# Nanobody design against ribosome-binding factor A

The target is ribosome-binding factor A from Oscillospiraceae.

Target sequence: MASTKIERLNEDIKRELISIVSQMKDPRLDCFLTIMRVETAPDLTNAKVHISVLEGDQACEDAIKALKKGQGFIRGELSKRLHIKRSPEFTFVKDEGAAYAQKINEILRNINKNDN

Starting nanobody, numbered sequentially along the chain: QVQLVESGGGLVQAGDSLRLSCAASGLTFSTRAMGWFRQAPGREREFVASISRSGSTAYGTDSVKGRFAISRDNAKNTMYLQMNSLKPEDTAVYYCAAKIGTVLSPESIYWGQGTQVTVSS

A model of the two together, with the target as the first chain:
């Protein structure tokens, strides 16, 4: 499997996860949450999803619990959207770096420069 | 369509208070959390405070926590930032933001135009 194929899959999963998770109503997800990256295992059975929450570590842990509880819904929706028989099993983790501050700045730069 | 309008900025002296308002329209049922951000000249925009639909609050730094208080009036679809004991370091353009979806993305966050707060020593 070429690394470009896995990279495309990671981006496709990330895009769909953003949409799917945005539909979830668990109040623990009522925060400024960002999906930083998705890392799918080469055998496609598992994927790690890195989460950042502006409100801090406790809010991030609570959001991860909500995402874990919703895994069945997330996987079901993902299979339909990507037209695959079986979604990978997701592990939601806190993003380890200072990257969430950089992610917010990236979002801000993109939004401020767009006319639409 | 979603519109956010900030008001309440101005020029004040150190130690003064200001109350910022952010009125939202076109957003009543899809707004989940709202927040305040600020940007000083030559610096990156930074997180100041957020409030969930249910009223849970968070603050960006300890310096802001205890001096600033975020609140919301869901019946008026308006968010407030009470800023007490203002310091010259608080000088910035303050932006309100509302997110539509659960996950931040360019398509899921709306920004106001900003209101200037200037604190002279």
């Amino acid at each position: 499997m070429a690394s470009t194929k896995i990279e495309r899959l990671n981006e496709d999963i990330k895009r769909e996860l953003i949409s799917i998770v945005s539909q979830m109503k668990d109040p623990r997800l009522d925060c400024f949450l960002t999906i930083m990256r998705v890392e799918t295992a080469p055998d496609l059975t598992n994927a790690k999803v890195h989460i950042s929450v502006l409100e801090g570590d406790q809010a991030c842990e609570d959001a991860i619990k909500a995402l874990k509880k919703g895994q069945g819904f997330i996987r079901g929706e993902l299979s339909k959207r990507l037209h695959i028989k079986r979604s990978p099993e997701f592990t939601f983790v806190k993003d380890e770096g200072a990257a969430y501050a950089q992610k917010i700045n990236e979002i801000l730069r993109n939004i401020n420069k767009n006319d639409n | 369509q979603v519109q956010l309008v900030e008001s309440g900025g101005g020029l004040v002296q150190a130690g003064d208070s200001l109350r910022l308002s952010c009125a939202a329209s076109g957003l009543t049922f899809s707004t989940r959390a709202m927040g305040w951000f600020r940007q000083a000249p030559g610096r990156e925009r930074e997180f100041v405070a957020s409030i969930s639909r249910s009223g849970s609050t968070a603050y960006g730094t300890d310096s802001v926590k205890g001096r600033f208080a975020i609140s919301r009036d869901n019946a008026k679809n308006t968010m407030y930032l009470q800023m007490n004991s203002l310091k010259p370091e608080d000088t910035a353009v303050y932006y309100c933001a509302a997110k539509i979806g659960t996950v931040l993305s360019p398509e899921s966050i709306y920004w106001g135009q900003g209101t200037q707060v200037t604190v002279s020593s």

All structures and binding outcomes here are computed predictions, not measurements.

## Candidate 1: G35->F

The model's verdict on G35->F is severely impaired binding. Binder G35, in CDR1, only grazes the target's F32. With phenylalanine there, no reliable pose emerges, so we cannot tell what the ring would touch. The starting design remains the template, the best so far and the basis for further swaps.

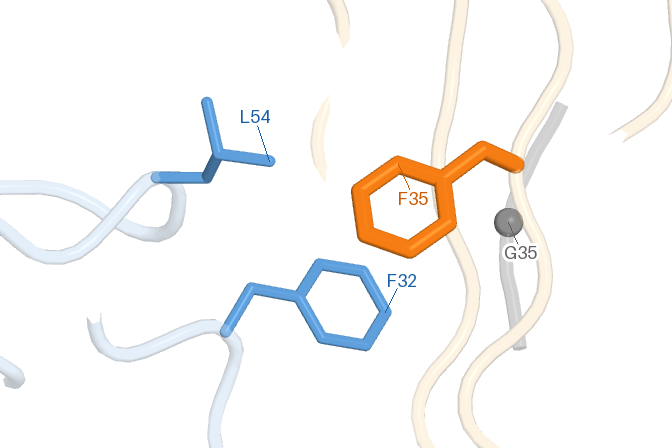
G35->F near target F32 and L54, with the old side chain gray, the new one orange and target residues blue. Here and below, any dashes link polar atoms that lie close in one sampled model; some don't hold up in repeat predictions, and the text doesn't count them.

## Candidate 2: A33->G/I109->D

A33->G/I109->D is expected to weaken binding. In CDR1, A33 lies against target D30 and F32, with a backbone hydrogen bond to D30; glycine merely brushes F32. In CDR3, I109 meets target I111, whereas aspartate finds no stable partner. The pose shifts too. Both swaps remove nonpolar surface, and either could be responsible.

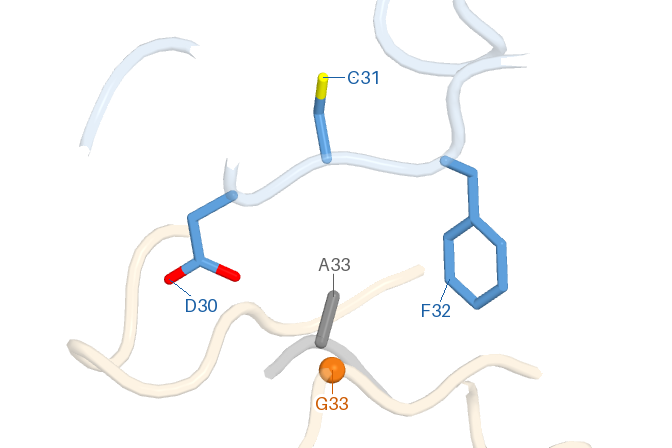
A33->G beside target D30, C31 and F32.

## Candidate 3: S105->T

Relative to the template, S105->T strengthens the predicted association. This CDR3 serine hardly reaches target I111, while threonine settles against I18 on a target helix. The added methyl plausibly suits that aliphatic neighbor, outweighing the loss of a backbone hydrogen bond from binder T102 to target S22. This becomes the template.

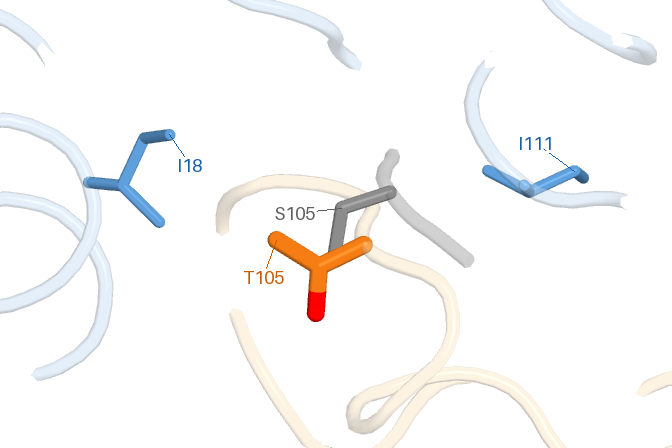
S105->T with target I18 and I111.

## Candidate 4: I109->W

With I109->W, predicted affinity falls. In the new template, I109 rests on the target's F32. Tryptophan meets target I104 instead, and the binder's framework F37 also loses F32. Trading that packing for a helix contact looks like a poor bargain, and isoleucine stays.

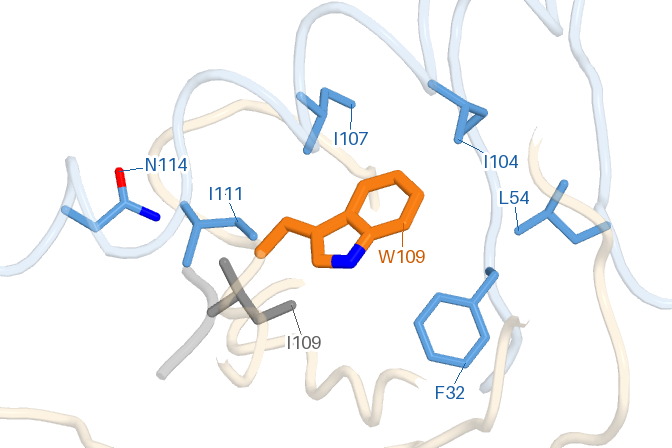
I109->W among target F32, L54, I104, I107 and I111.

## Candidate 5: S52->K

Carrying S52->K, the binder is predicted to track the template closely. Serine and lysine both sit against target D30 from CDR2. Binder R32 gains a salt bridge to D30 and a hydrogen bond to the target's M24 backbone, but binder R53 loses its backbone bond to D30. These changes may cancel, and the swap is not kept.

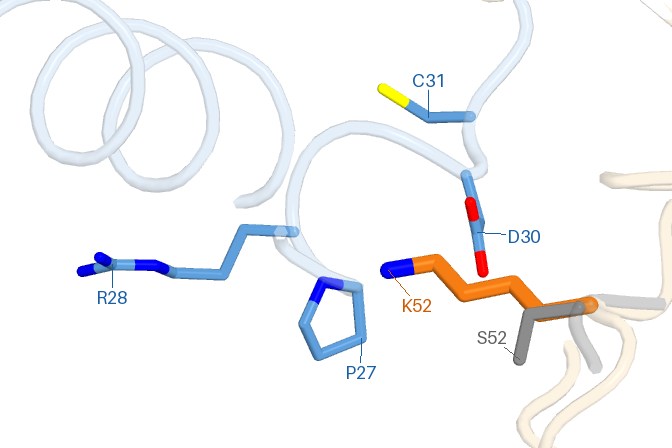
S52->K near target P27, R28, D30 and C31.

## Candidate 6: G35->I/A58->M/I109->L

The G35->I/A58->M/I109->L variant binds far worse, by prediction. In the template, A58 of CDR2 touches target E55, while G35 and I109 border target F32. The variant cannot be placed reliably, so we have no new contacts to read and no way to apportion blame.

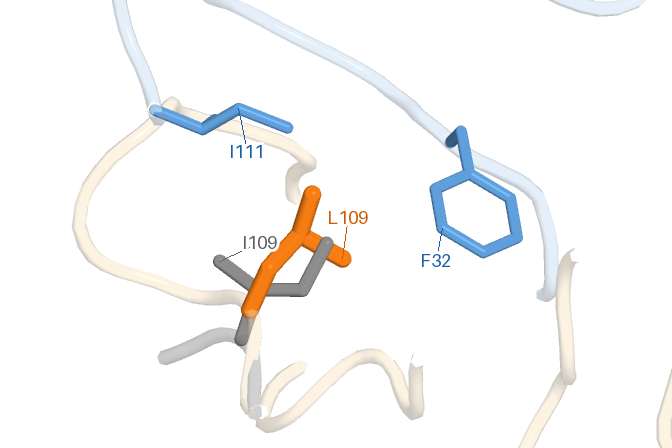
I109->L with target F32 and I111, the variant overlaid on the template's pose.

## Candidate 7: I109->A

For I109->A, the model reports sharply impaired binding and no trustworthy pose. Because this is a single swap, it points directly at position 109. Alanine is presumably too short to replace isoleucine's hydrophobic contact with target F32.

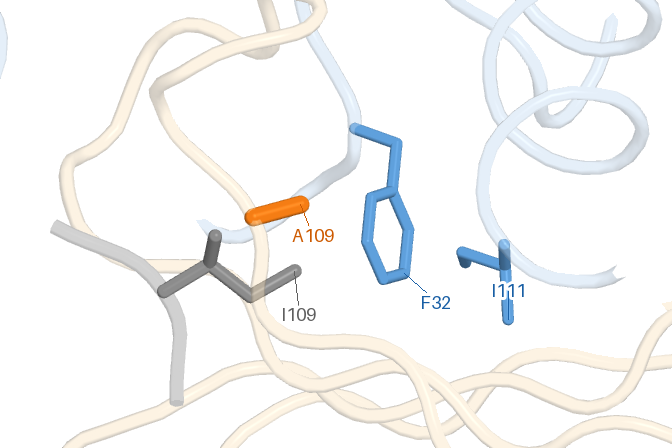
I109->A beside target F32 and I111.

## Candidate 8: R53->K/T102->V

R53->K/T102->V is expected to improve binding. In CDR2, lysine preserves the backbone hydrogen bond to target D30, though not arginine's packing there. In CDR3, valine gives up threonine's hydrogen bonds to the backbone of target V21, S22 and M24 but still nestles against V21, S22 and L29. A methyl may suit that partly greasy patch better than a hydroxyl, although neither swap is isolated. Both enter the template.

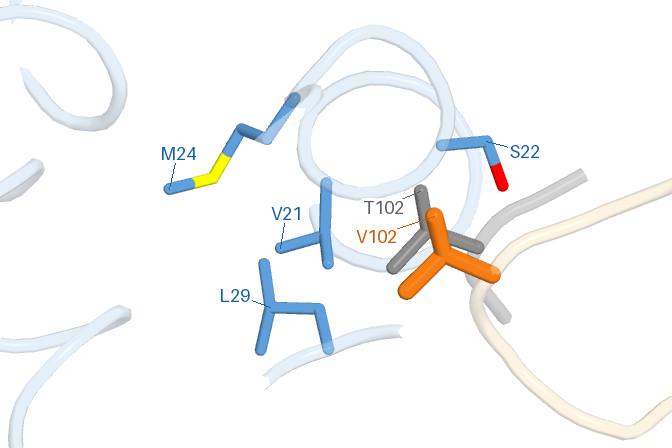
T102->V with target V21, S22, M24 and L29.

## Candidate 9: G35->F

Against the updated template, G35->F greatly weakens the modelled association. Glycine again just skims target F32, and the phenylalanine variant again lacks a dependable pose. The swaps adopted so far do not change that response.

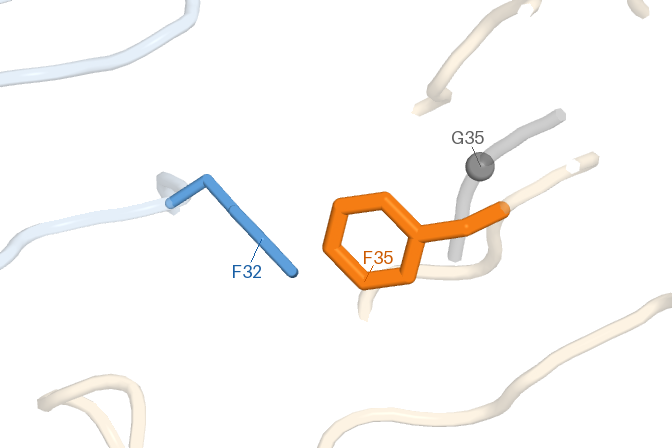
G35->F next to target F32.

## Candidate 10: G35->F/S52->T

When the binder takes G35->F/S52->T, its computed affinity falls steeply. The template has G35 at the edge of target F32 and S52 against target D30, but the variant's placement is too uncertain to interpret. Threonine at 52 evidently does not rescue the phenylalanine in this background.

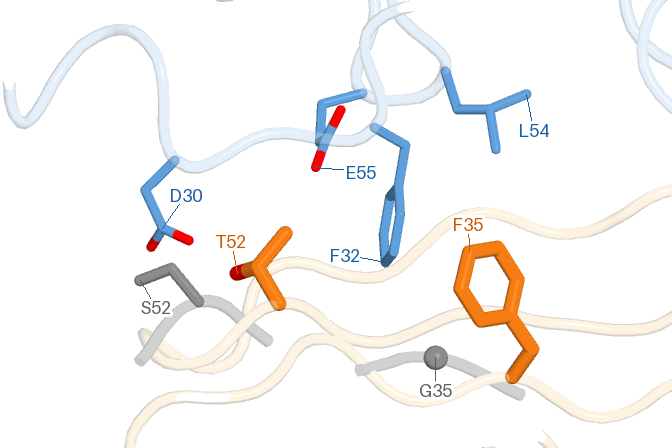
G35->F/S52->T with target D30, F32, L54 and E55.

## Candidate 11: V102->G

With V102->G included, the binder is predicted to underperform the template. Glycine makes a backbone hydrogen bond to target S22 but abandons valine's packing on V21, S22 and L29. I read this as side-chain contact mattering more here than that bond.

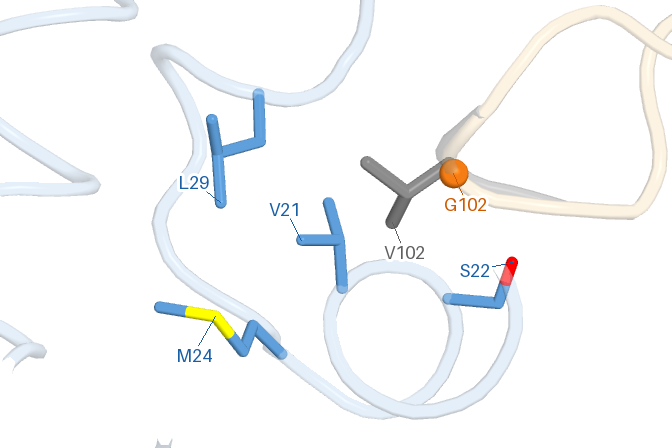
V102->G near target V21, S22, M24 and L29.

## Candidate 12: S52->L/I109->S

The S52->L/I109->S variant is modelled as a much poorer binder. Leucine adds target C31 to the D30 contact, but serine at 109 leaves target F32 and scarcely reaches I107. Binder A33 loses its hydrogen bond to D30, and binder E44 its salt bridge to target R109. Given candidate 7, I suspect the small residue at 109, though leucine may contribute.

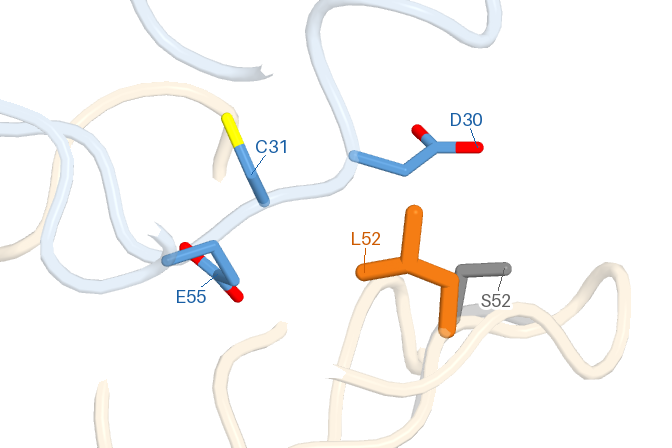
S52->L beside target D30, C31 and E55.

## Candidate 13: V102->A

The model gives essentially unaltered binding for V102->A. Alanine lets go of target L29 but holds V21 and S22, and framework E44 picks up target N105. Set beside glycine, this suggests a single methyl supplies enough packing at 102. The template keeps valine.

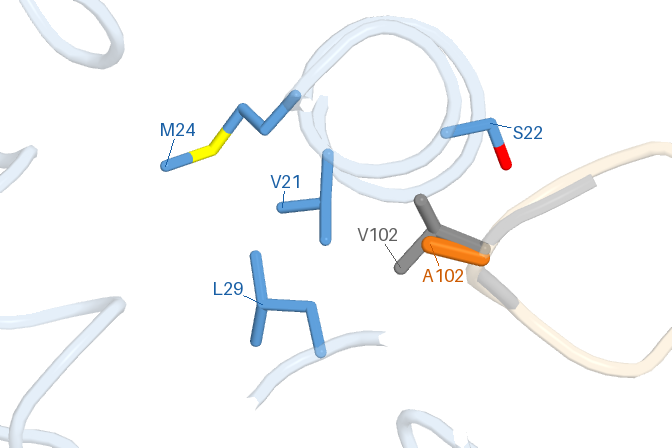
V102->A with target V21, S22, M24 and L29.

## Candidate 14: S52->T

S52->T is expected to leave binding about as it is. Threonine leans on target D30 just as serine does, and binder E44 again gains target N105. The extra methyl finds no new partner, so the template is unchanged.

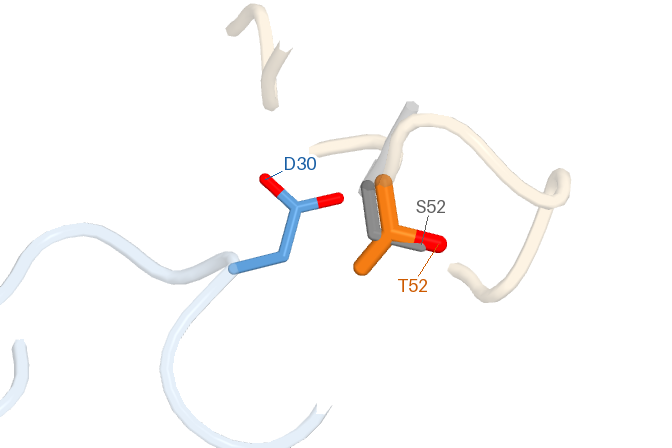
S52->T beside target D30.

## Candidate 15: V102->P/E107->G/I109->L

Compared with the template, V102->P/E107->G/I109->L drastically weakens the predicted association. Proline retains only target S22, dropping V21 and L29. Binder E107 has no steady partner, and its glycine replacement only grazes target I111; leucine still meets F32. Binder A33 loses its hold on target D30 and F32. Proline and glycine could reshape CDR3, but the effects cannot be separated.

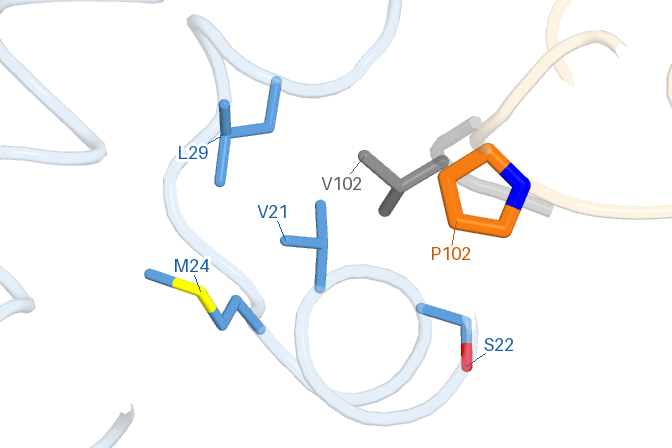
V102->P near target V21, S22, M24 and L29.

## Candidate 16: G35->A/K99->Y

On introducing G35->A/K99->Y, predicted affinity plummets, and no credible pose remains. In the template, K99 of CDR3 lies along target C31 and F32 and hydrogen-bonds to the C31 backbone. Tyrosine may be unable to imitate that flexible amine, but the swap at 35, on the fringe of F32, could equally be responsible.

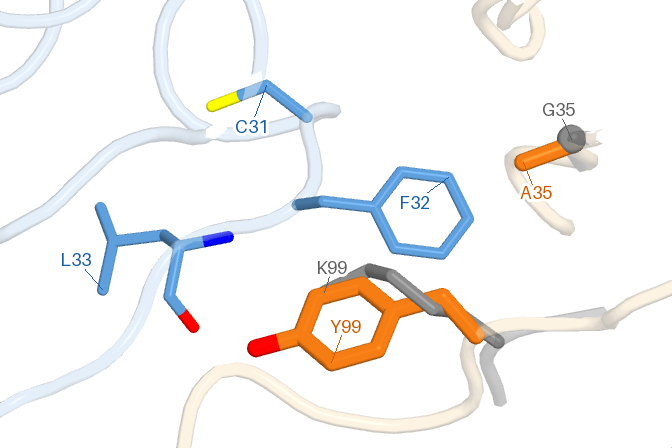
G35->A/K99->Y with target C31, F32 and L33, the variant overlaid on the template's pose.

## Candidate 17: G35->F/S52->T/T57->S

With G35->F/S52->T/T57->S in place, the binder is predicted to outbind the template. The pose shifts, and where glycine barely met target F32, F35 packs against F32, L54 and E55. T52 stays on target D30, binder K53 gains packing there, and binder Y59 reaches target E55 and Q58. Binder A33 and F37 release F32, and A33 loses its hydrogen bond to D30.

Only T57->S separates this from candidate 10, yet CDR2 position 57 has no steady target contact as either residue. The contacts do not explain that reversal; perhaps serine lets the loop adopt a pose that accommodates the ring. All three swaps are kept.

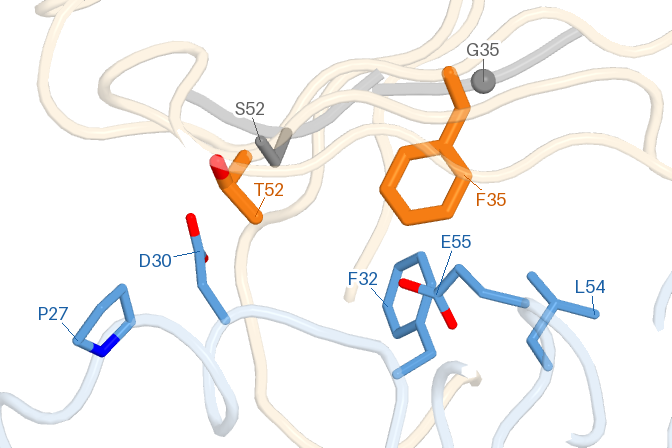
G35->F/S52->T with target P27, D30, F32, L54 and E55.

## What the predictions favor

Candidate 17 is the best overall, with a confidently modelled interface and far better predicted binding than the start. It carries G35->F/S52->T/R53->K/T57->S/T102->V/S105->T.

Final sequence: QVQLVESGGGLVQAGDSLRLSCAASGLTFSTRAMFWFRQAPGREREFVASITKSGSSAYGTDSVKGRFAISRDNAKNTMYLQMNSLKPEDTAVYYCAAKIGVVLTPESIYWGQGTQVTVSS

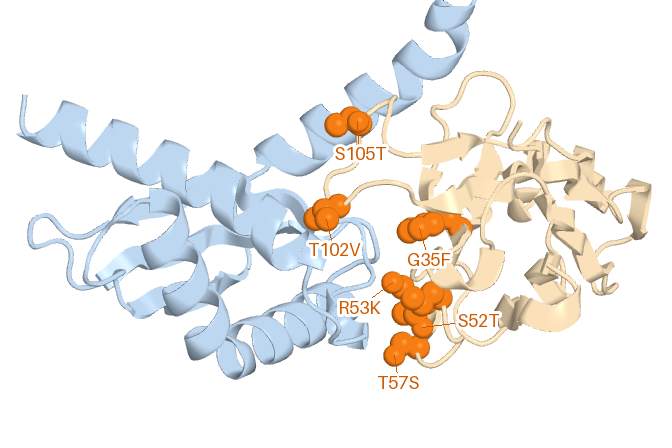
The final complex, with the target pale blue, the binder pale orange and side chains that differ from the start as orange spheres.

The predictions favor hydrophobic cover over the target's F32 and L54, supplied by binder F35, F37, F47, L104, I109 and the K99 side chain. Isoleucine is the preferred residue at 109, as every candidate replacing it fares worse. Phenylalanine at 35 is favored only in the candidate that also has T52 and S57.

The target's I18 and S22 suit compact, nonpolar side chains, here binder V102 and V103. Alanine also serves at 102 in the earlier pose. T105 is favored when introduced, although it is not among the final contacts. Framework F37 and W111 cover the target helix around L108 and I111.

Polar contacts complete the interface: binder K53 makes a backbone hydrogen bond to target D30, Y59 hydrogen-bonds to target D62, and E44 pairs with target R109. Position 52 tolerates serine, threonine or lysine.

The predictions argue against glycine at 102, against small, charged or very bulky residues at 109, and against enlarging position 35 without the accompanying CDR2 swaps.